Editing a nanobody against a DUF6686 family protein

The target is a DUF6686 family protein from Fulvivirga: MNCNIETLIVTKNGAITQCRDCQRIGFTFKNLLIGFDPDQFVGFGRFLSRINFEKHCIRHSAKPPYLIINTCHHDIQFALFREEFEEFRDMAQQAKLMLEVLGILGPC

The starting nanobody, numbered sequentially along its chain: QVQLQESGGGLVQAGDSLRLSCAASGRTESIYIQGWFRQAPGKEREFVAGIRVKTGITHYADFVKGRFTISRDNVKNTVYLQMNSLKPEDTAVYYCAAIVRTKKKSFKIQTLYWGQGTQVTVSS

Here is the predicted structure of the unmutated complex.
Amino acid sequence: MNCNIETLIVTKNGAITQCRDCQRIGFTFKNLLIGFDPDQFVGFGRFLSRINFEKHCIRHSAKPPYLIINTCHHDIQFALFREEFEEFRDMAQQAKLMLEVLGILGPC
Amino acid sequence: QVQLQESGGGLVQAGDSLRLSCAASGRTESIYIQGWFRQAPGKEREFVAGIRVKTGITHYADFVKGRFTISRDNVKNTVYLQMNSLKPEDTAVYYCAAIVRTKKKSFKIQTLYWGQGTQVTVSS
């Protein structure tokens, strides 16, 4: 079955898409694609919105501070610099808002 | 390629009315949905009202409870939010939003555009 893909947001480093046939959400950031069911995606966005980069980042003298974000696979994590995390979080928020509007007013 | 300009915000007292406007400019022929969101300090941006451009179908958030009305002037490409019986809880920055839909080959491309926001403050 071919998935009817709709784009929710595109940014410098990624995109978030939804398959209209199966409702699965794809979150691509740089070299990684993560799949979500819609409710899992909304929960992930809420989790990101609660993160304080300054409190949770890792600081090393040799490189800029970075934040670790867990994925559903315990051996795979994002390591994001401040600007990357801000883009990542903002992508999730915009996609959440788009999903809400489309669920209310979108096509049949 | 779409610009949104809000107007009509201000300071009012509880029970008053206010009318927000949002003029769309640029490549407006592809606008699919226009609507309003709001964001109070410390809260997430939340949907208020929206309208499907072609059909005129509208929808309102539950908290509106018949107090707000969204309408659109197709000639001016302007959407309005008439807000009646305002409450202090309605205090927020109100953002106009538009979803532009285009088709490129076999993909639907949707873009969500935002205005700059207009402050609505309702004093008790």

Every structure and binding outcome here comes from computation, not measurement.

1. The starting nanobody is our first parent, the design to beat. Its CDR3 residue L112 rests against the target's helical L97 and M98. What does L112→F do? Prediction: The edit is expected to stabilize the complex, and this variant becomes the parent. F112 keeps both partners, and binder K108 gains a backbone hydrogen bond with target T7. The ring probably covers this hydrophobic patch more fully.

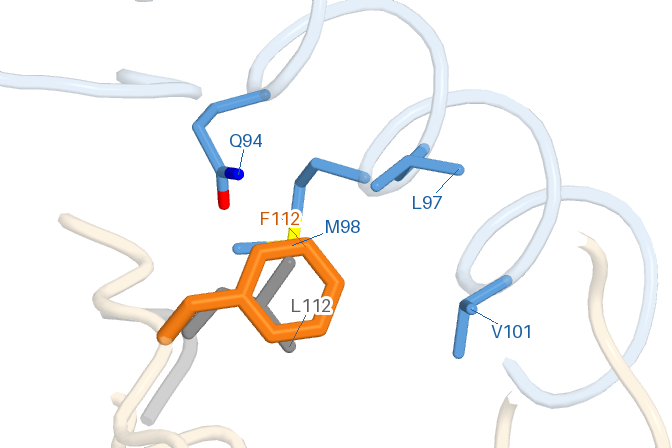
L112→F beside target L97 and M98, with the old side chain gray, the new one orange and target residues blue. Each close-up shows one of several predicted models, with close polar atoms joined by dashes; the text goes by what most predictions agree on, which may be fewer bonds.

2. In CDR2, I57 only grazes target L105. What follows from I57→R? Prediction: Computed binding weakens, so the parent stays. R57 finds no lasting partner, although binder R52 now meets target C108. A charged side chain may be a poor neighbor for the target's leucine.

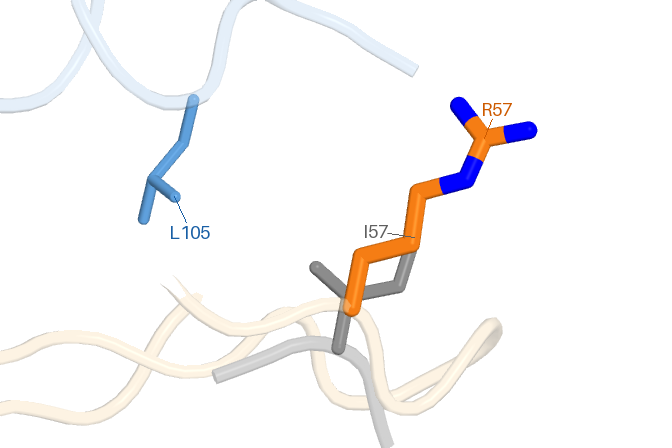
I57→R near target L105.

3. Y32 in CDR1 touches target P107, G50 in CDR2 skims L105, and F112 covers L97 and M98. How does Y32→V + G50→R + F112→Y fare? Prediction: The combination is expected to destabilize the complex greatly. No reliable pose emerges, so we cannot separate the effects of losing a ring, replacing glycine with a bulky charge and adding a hydroxyl.

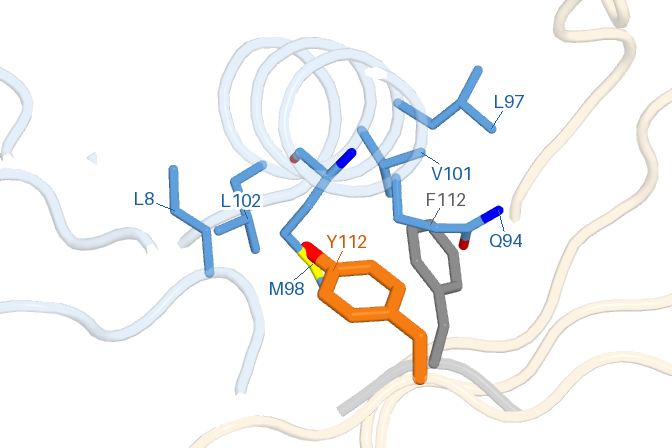
F112→Y, laid onto the parent's pose, near target Q94, L97 and M98.

4. What if the ring against target L97 and M98 grows, with F112→W? Prediction: Modelled binding weakens sharply. The nanobody cannot be placed with confidence. Perhaps a site that accommodates leucine and phenylalanine lacks room for tryptophan.

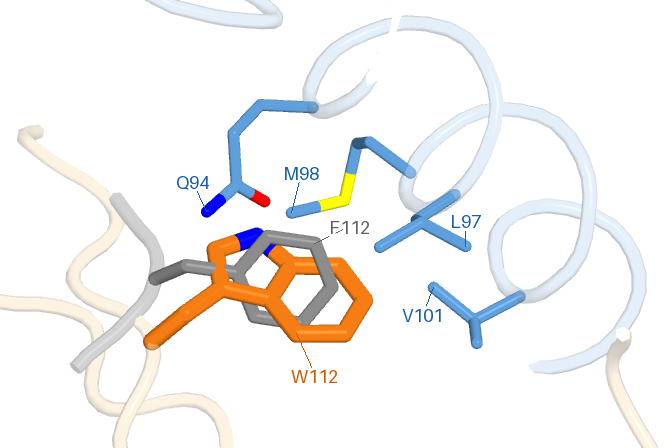
F112→W beside target L97, M98 and V101.

5. Q110 in CDR3 lies against target M98 and L102, while its backbone hydrogen-bonds to that of T7. What would you expect of Q110→T? Prediction: This edit is predicted to destabilize the complex severely, leaving its arrangement uncertain. Short, branched threonine may fail to reach from the target's strand to its helix.

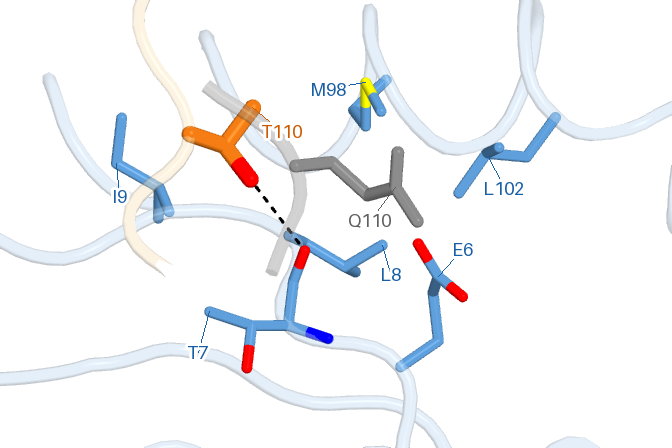
Q110→T among target T7, M98 and L102.

6. R52 in CDR2 leans on target L105 and hydrogen-bonds to its backbone. What happens with R52→F? Prediction: Binding is expected to weaken greatly. There is no dependable pose to inspect, but phenylalanine's side chain cannot donate that hydrogen bond, a plausible cause.

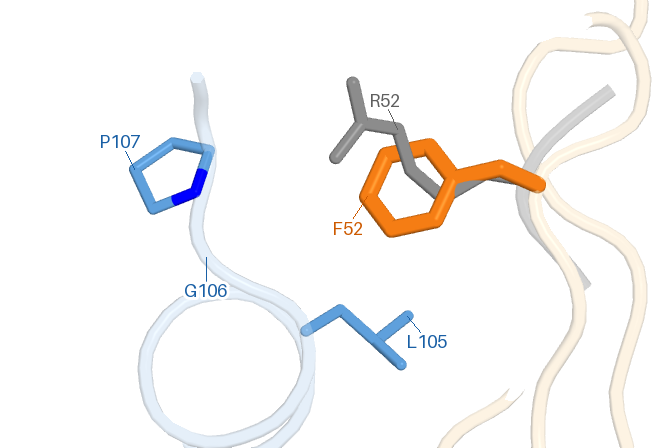
R52→F beside target L105, G106 and P107.

7. T58 in CDR2 makes only glancing contact with target L105. Does T58→E matter? Prediction: It destabilizes the modelled complex. E58 remains just as peripheral, and binder framework residue R45 picks up a contact with target L97. These contacts do not explain the decline.

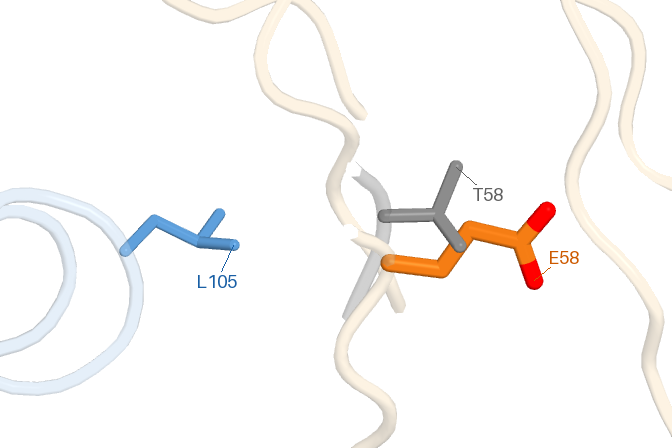
T58→E near target L105.

8. In CDR3, R101 brushes target P107 and T111 brushes M98. Where does R101→K + T111→V lead? Prediction: The pair is predicted to weaken binding substantially. No convincing pose remains. The parent's faint contacts offer little explanation, and neither edit is tested alone.

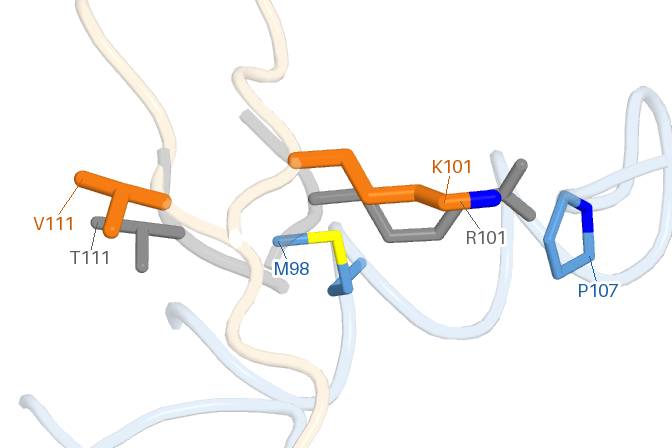
R101→K + T111→V with target P107 and M98.

9. Return to R52 and its hydrogen bond to the backbone of target L105. How does an aliphatic replacement, R52→I, compare? Prediction: The computed complex is strongly destabilized, with no trustworthy placement of the binder. Isoleucine and phenylalanine differ in shape but are both nonpolar, which suggests that this position needs a hydrogen-bond donor.

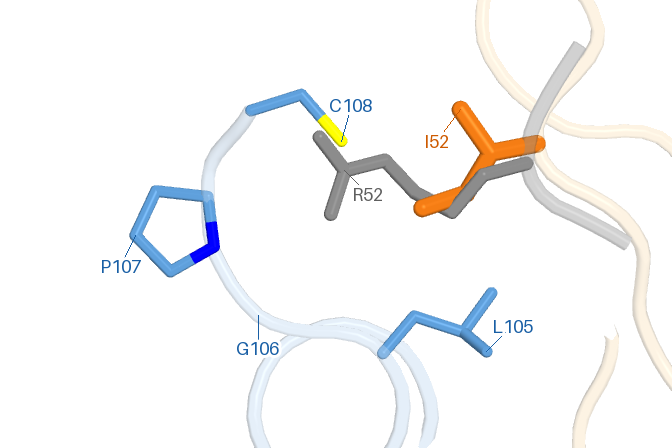
R52→I beside target L105, G106 and P107.

10. H59 in CDR2 sits against target I104 and L105. What comes of offering these hydrophobic residues H59→M? Prediction: Expected binding is far weaker, and the pose is unresolved. Histidine's flat ring or its polar nitrogens may supply something that flexible methionine cannot.

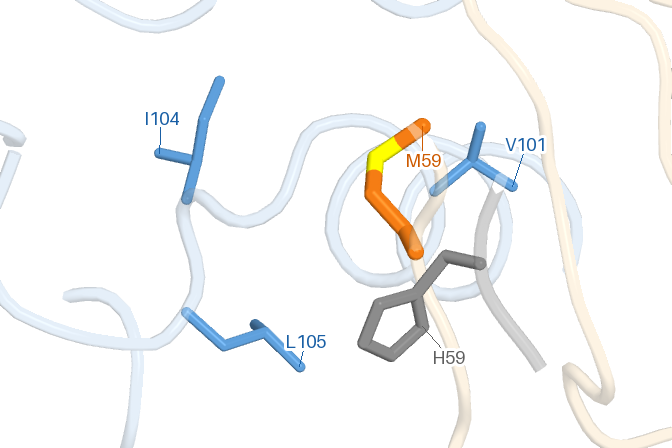
H59→M beside target I104 and L105.

11. Within CDR3, R101 grazes target P107, S106 has no regular partner, and K108 pairs its backbone with target T7. What about R101→I + S106→N + K108→V? Prediction: Together they are predicted to destabilize the complex heavily. No clear pose results. Removing positive charge near target E6 could contribute, but no edit can be singled out.

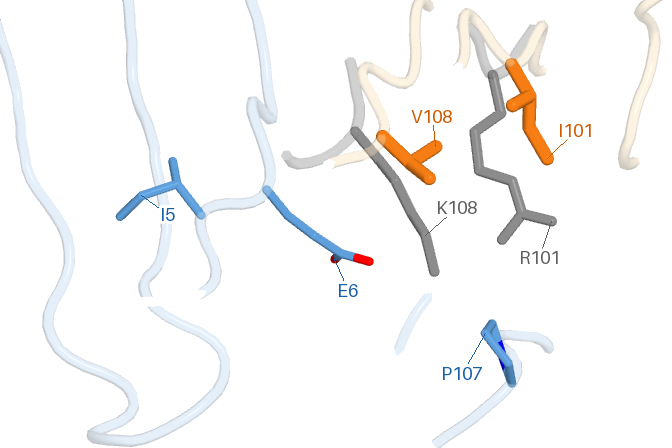
K108→V + R101→I, laid onto the parent's pose, near target I5, E6 and P107.

12. I33 in CDR1 nestles against target V101 and L105. What is the effect of trimming one carbon with I33→V? Prediction: Binding weakens in the model. V33 has no persistent contact, binder Y32 loses target P107, and binder Q110 loses L102. Isoleucine's extra reach seems to help seat the surrounding interface.

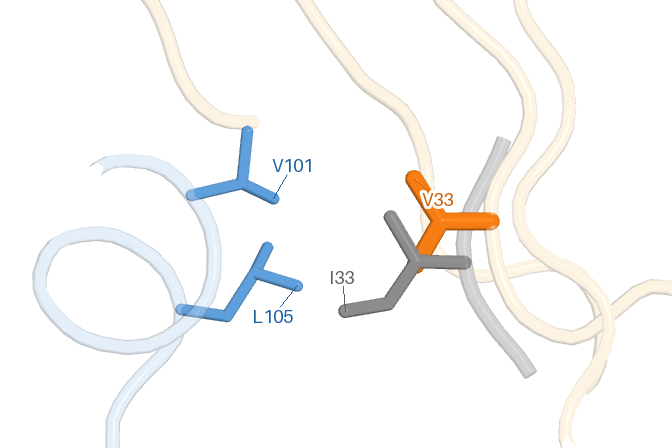
I33→V facing target V101 and L105.

13. The parent still carries only L112→F. Its K108 and Q110 pair with the backbone of target T7, I109 touches T7, and Q110 also reaches M98 and L102. How does K108→R + I109→V + Q110→Y turn out? Prediction: The set is predicted to strengthen binding, and all three edits enter the parent. The T7 contacts persist. R108 adds a backbone hydrogen bond with target I5 and a salt bridge with E6, while Y110 spans E6, M98 and L102. Longer strand pairing, charge attraction and the broad ring may each help, though this trial cannot divide the credit.

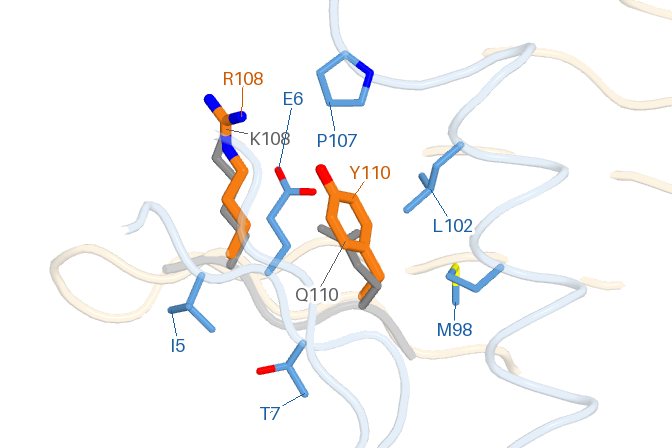
Q110→Y + K108→R among target I5, E6, T7, M98 and L102.

14. In this parent, Y32 rests on P107 in the target's terminal loop. What does another ring, Y32→H, bring? Prediction: It is expected to destabilize the complex. H32 contacts target C108 instead, binder R101 touches C108 and bonds to its backbone, and binder R52 stops leaning on L105. The new contacts apparently fail to repay the lost ones.

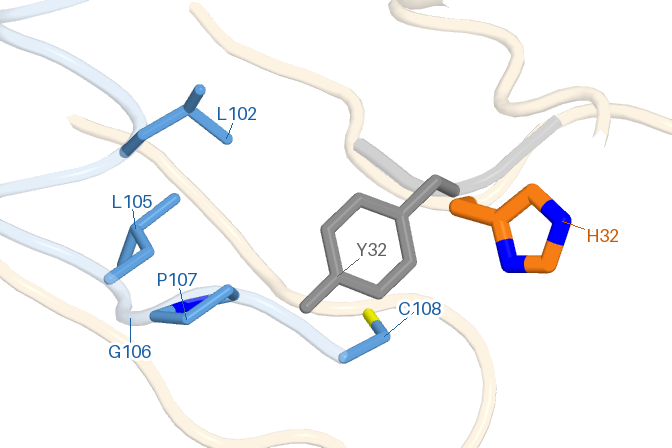
Y32→H near target L105, P107 and C108.

15. Suppose the tyrosine on target P107 gives way to a small polar residue: what does Y32→T do? Prediction: Modelled binding weakens. T32 and binder R52 meet target C108, and binder R101 bonds to its backbone. Meanwhile R52 no longer presses on target L105, and binder R108 loses its bond to I5. Proline often stacks well on tyrosine, a fit that neither threonine nor histidine seems to reproduce.

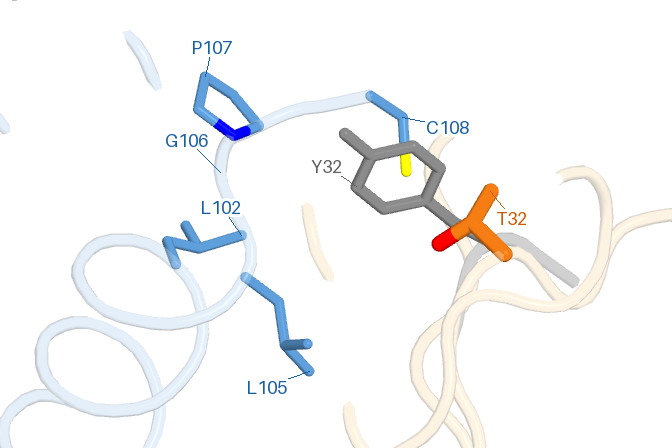
Y32→T near target G106, P107 and C108.

16. Binder R52 lies along target L105 and bonds to the backbones of L105 and G106. Binder R108 pairs with target I5 and T7 and forms a salt bridge with E6. What is your guess for R52→N + R108→N? Prediction: The pair is predicted to stabilize the complex and is carried forward. N52 keeps the L105 hydrogen bond, N108 keeps the T7 pairing, and binder Y110 gains a hydrogen bond to E6. The arginines' other contacts disappear, so the gain is only partly explained. Compact asparagine may preserve the essential bonds with less flexibility to give up, but neither edit is isolated.

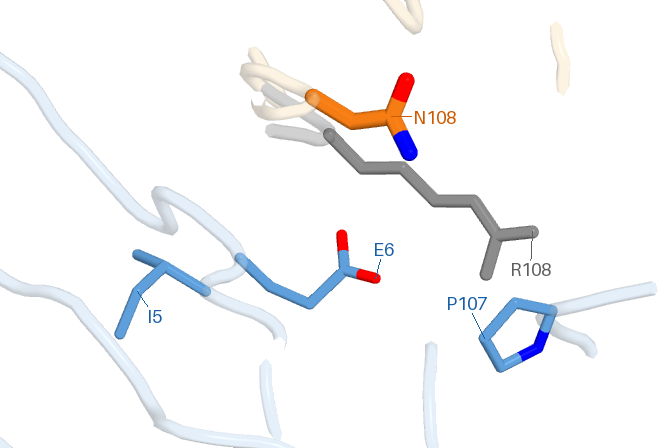
R108→N near target I5, E6 and P107.

17. Y32 now covers target G106 and P107, and binder N108 pairs with T7. How does Y32→H + N108→R play out here? Prediction: Computed binding is weakened by a wide margin. R108 keeps T7 and restores the E6 salt bridge, but H32 merely skims target C108, and binder F47 loses L105. Losing tyrosine probably contributes, as in trial 14, although the arginine may also carry a cost.

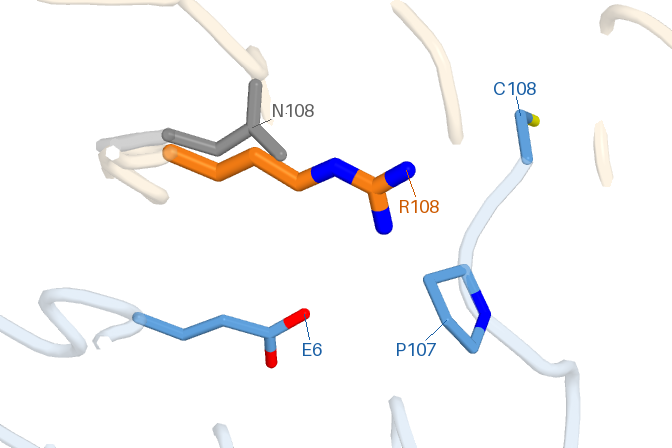
N108→R near target E6, P107 and C108.

18. With Y32 on target G106 and P107, and binder I57 and T58 at the fringe of target L105, what does Y32→D + I57→A + T58→S yield? Prediction: These edits are expected to destabilize the complex greatly. D32 scarcely reaches L105, and A57 and S58 have no stable partners. In the framework, E44 gains contact with target S49, but F47 slips from L105 and W114 no longer rests on Q94. Trading a ring for a charge beside a nonpolar surface is a plausible cause, though the CDR2 edits may share the blame.

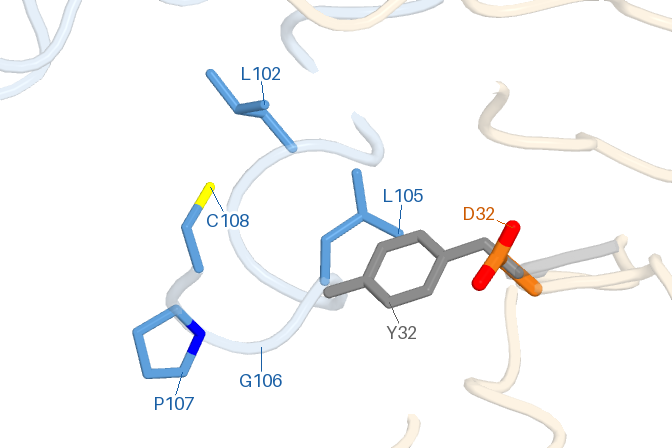
Y32→D near target L105, G106 and P107.

The best design comes from trial 16 and is predicted to bind far more strongly than the start, although its modelled interface is only moderately certain. It carries R52→N + K108→N + I109→V + Q110→Y + L112→F.

Its sequence: QVQLQESGGGLVQAGDSLRLSCAASGRTESIYIQGWFRQAPGKEREFVAGINVKTGITHYADFVKGRFTISRDNVKNTVYLQMNSLKPEDTAVYYCAAIVRTKKKSFNVYTFYWGQGTQVTVSS

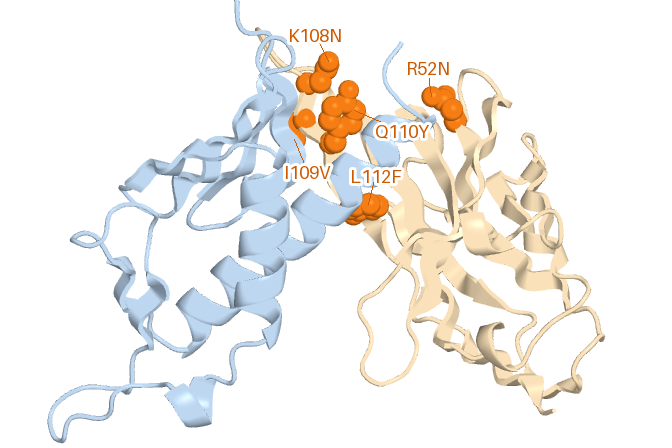
The final complex, with the target pale blue, the binder pale orange and side chains that differ from the start as orange spheres.

So what does this target want? The predictions favor closely fitted cover for its hydrophobic helical face, from L97 to L105. Binder I33, H59, I99, Y110 and F112 supply it, along with framework F37, F47 and W114. At the edge, binder E44 forms a salt bridge with target K96.

Along the target's strand, the predictions favor backbone pairing from binder positions 108 and 110 to T7, with V109 alongside and a tyrosine at 110 that reaches both E6 and the helix. A salt bridge to E6 appears dispensable. Near the target's tail, they favor tyrosine at binder position 32 against G106 and P107, and a hydrogen-bond donor at 52 for the L105 backbone.

In the binder, they disfavor replacing Y32, shortening I33, and placing nonpolar residues at 52, methionine at 59, threonine at 110 or tryptophan at 112. Even at the rim, arginine at 57 and glutamate at 58 are predicted to weaken binding.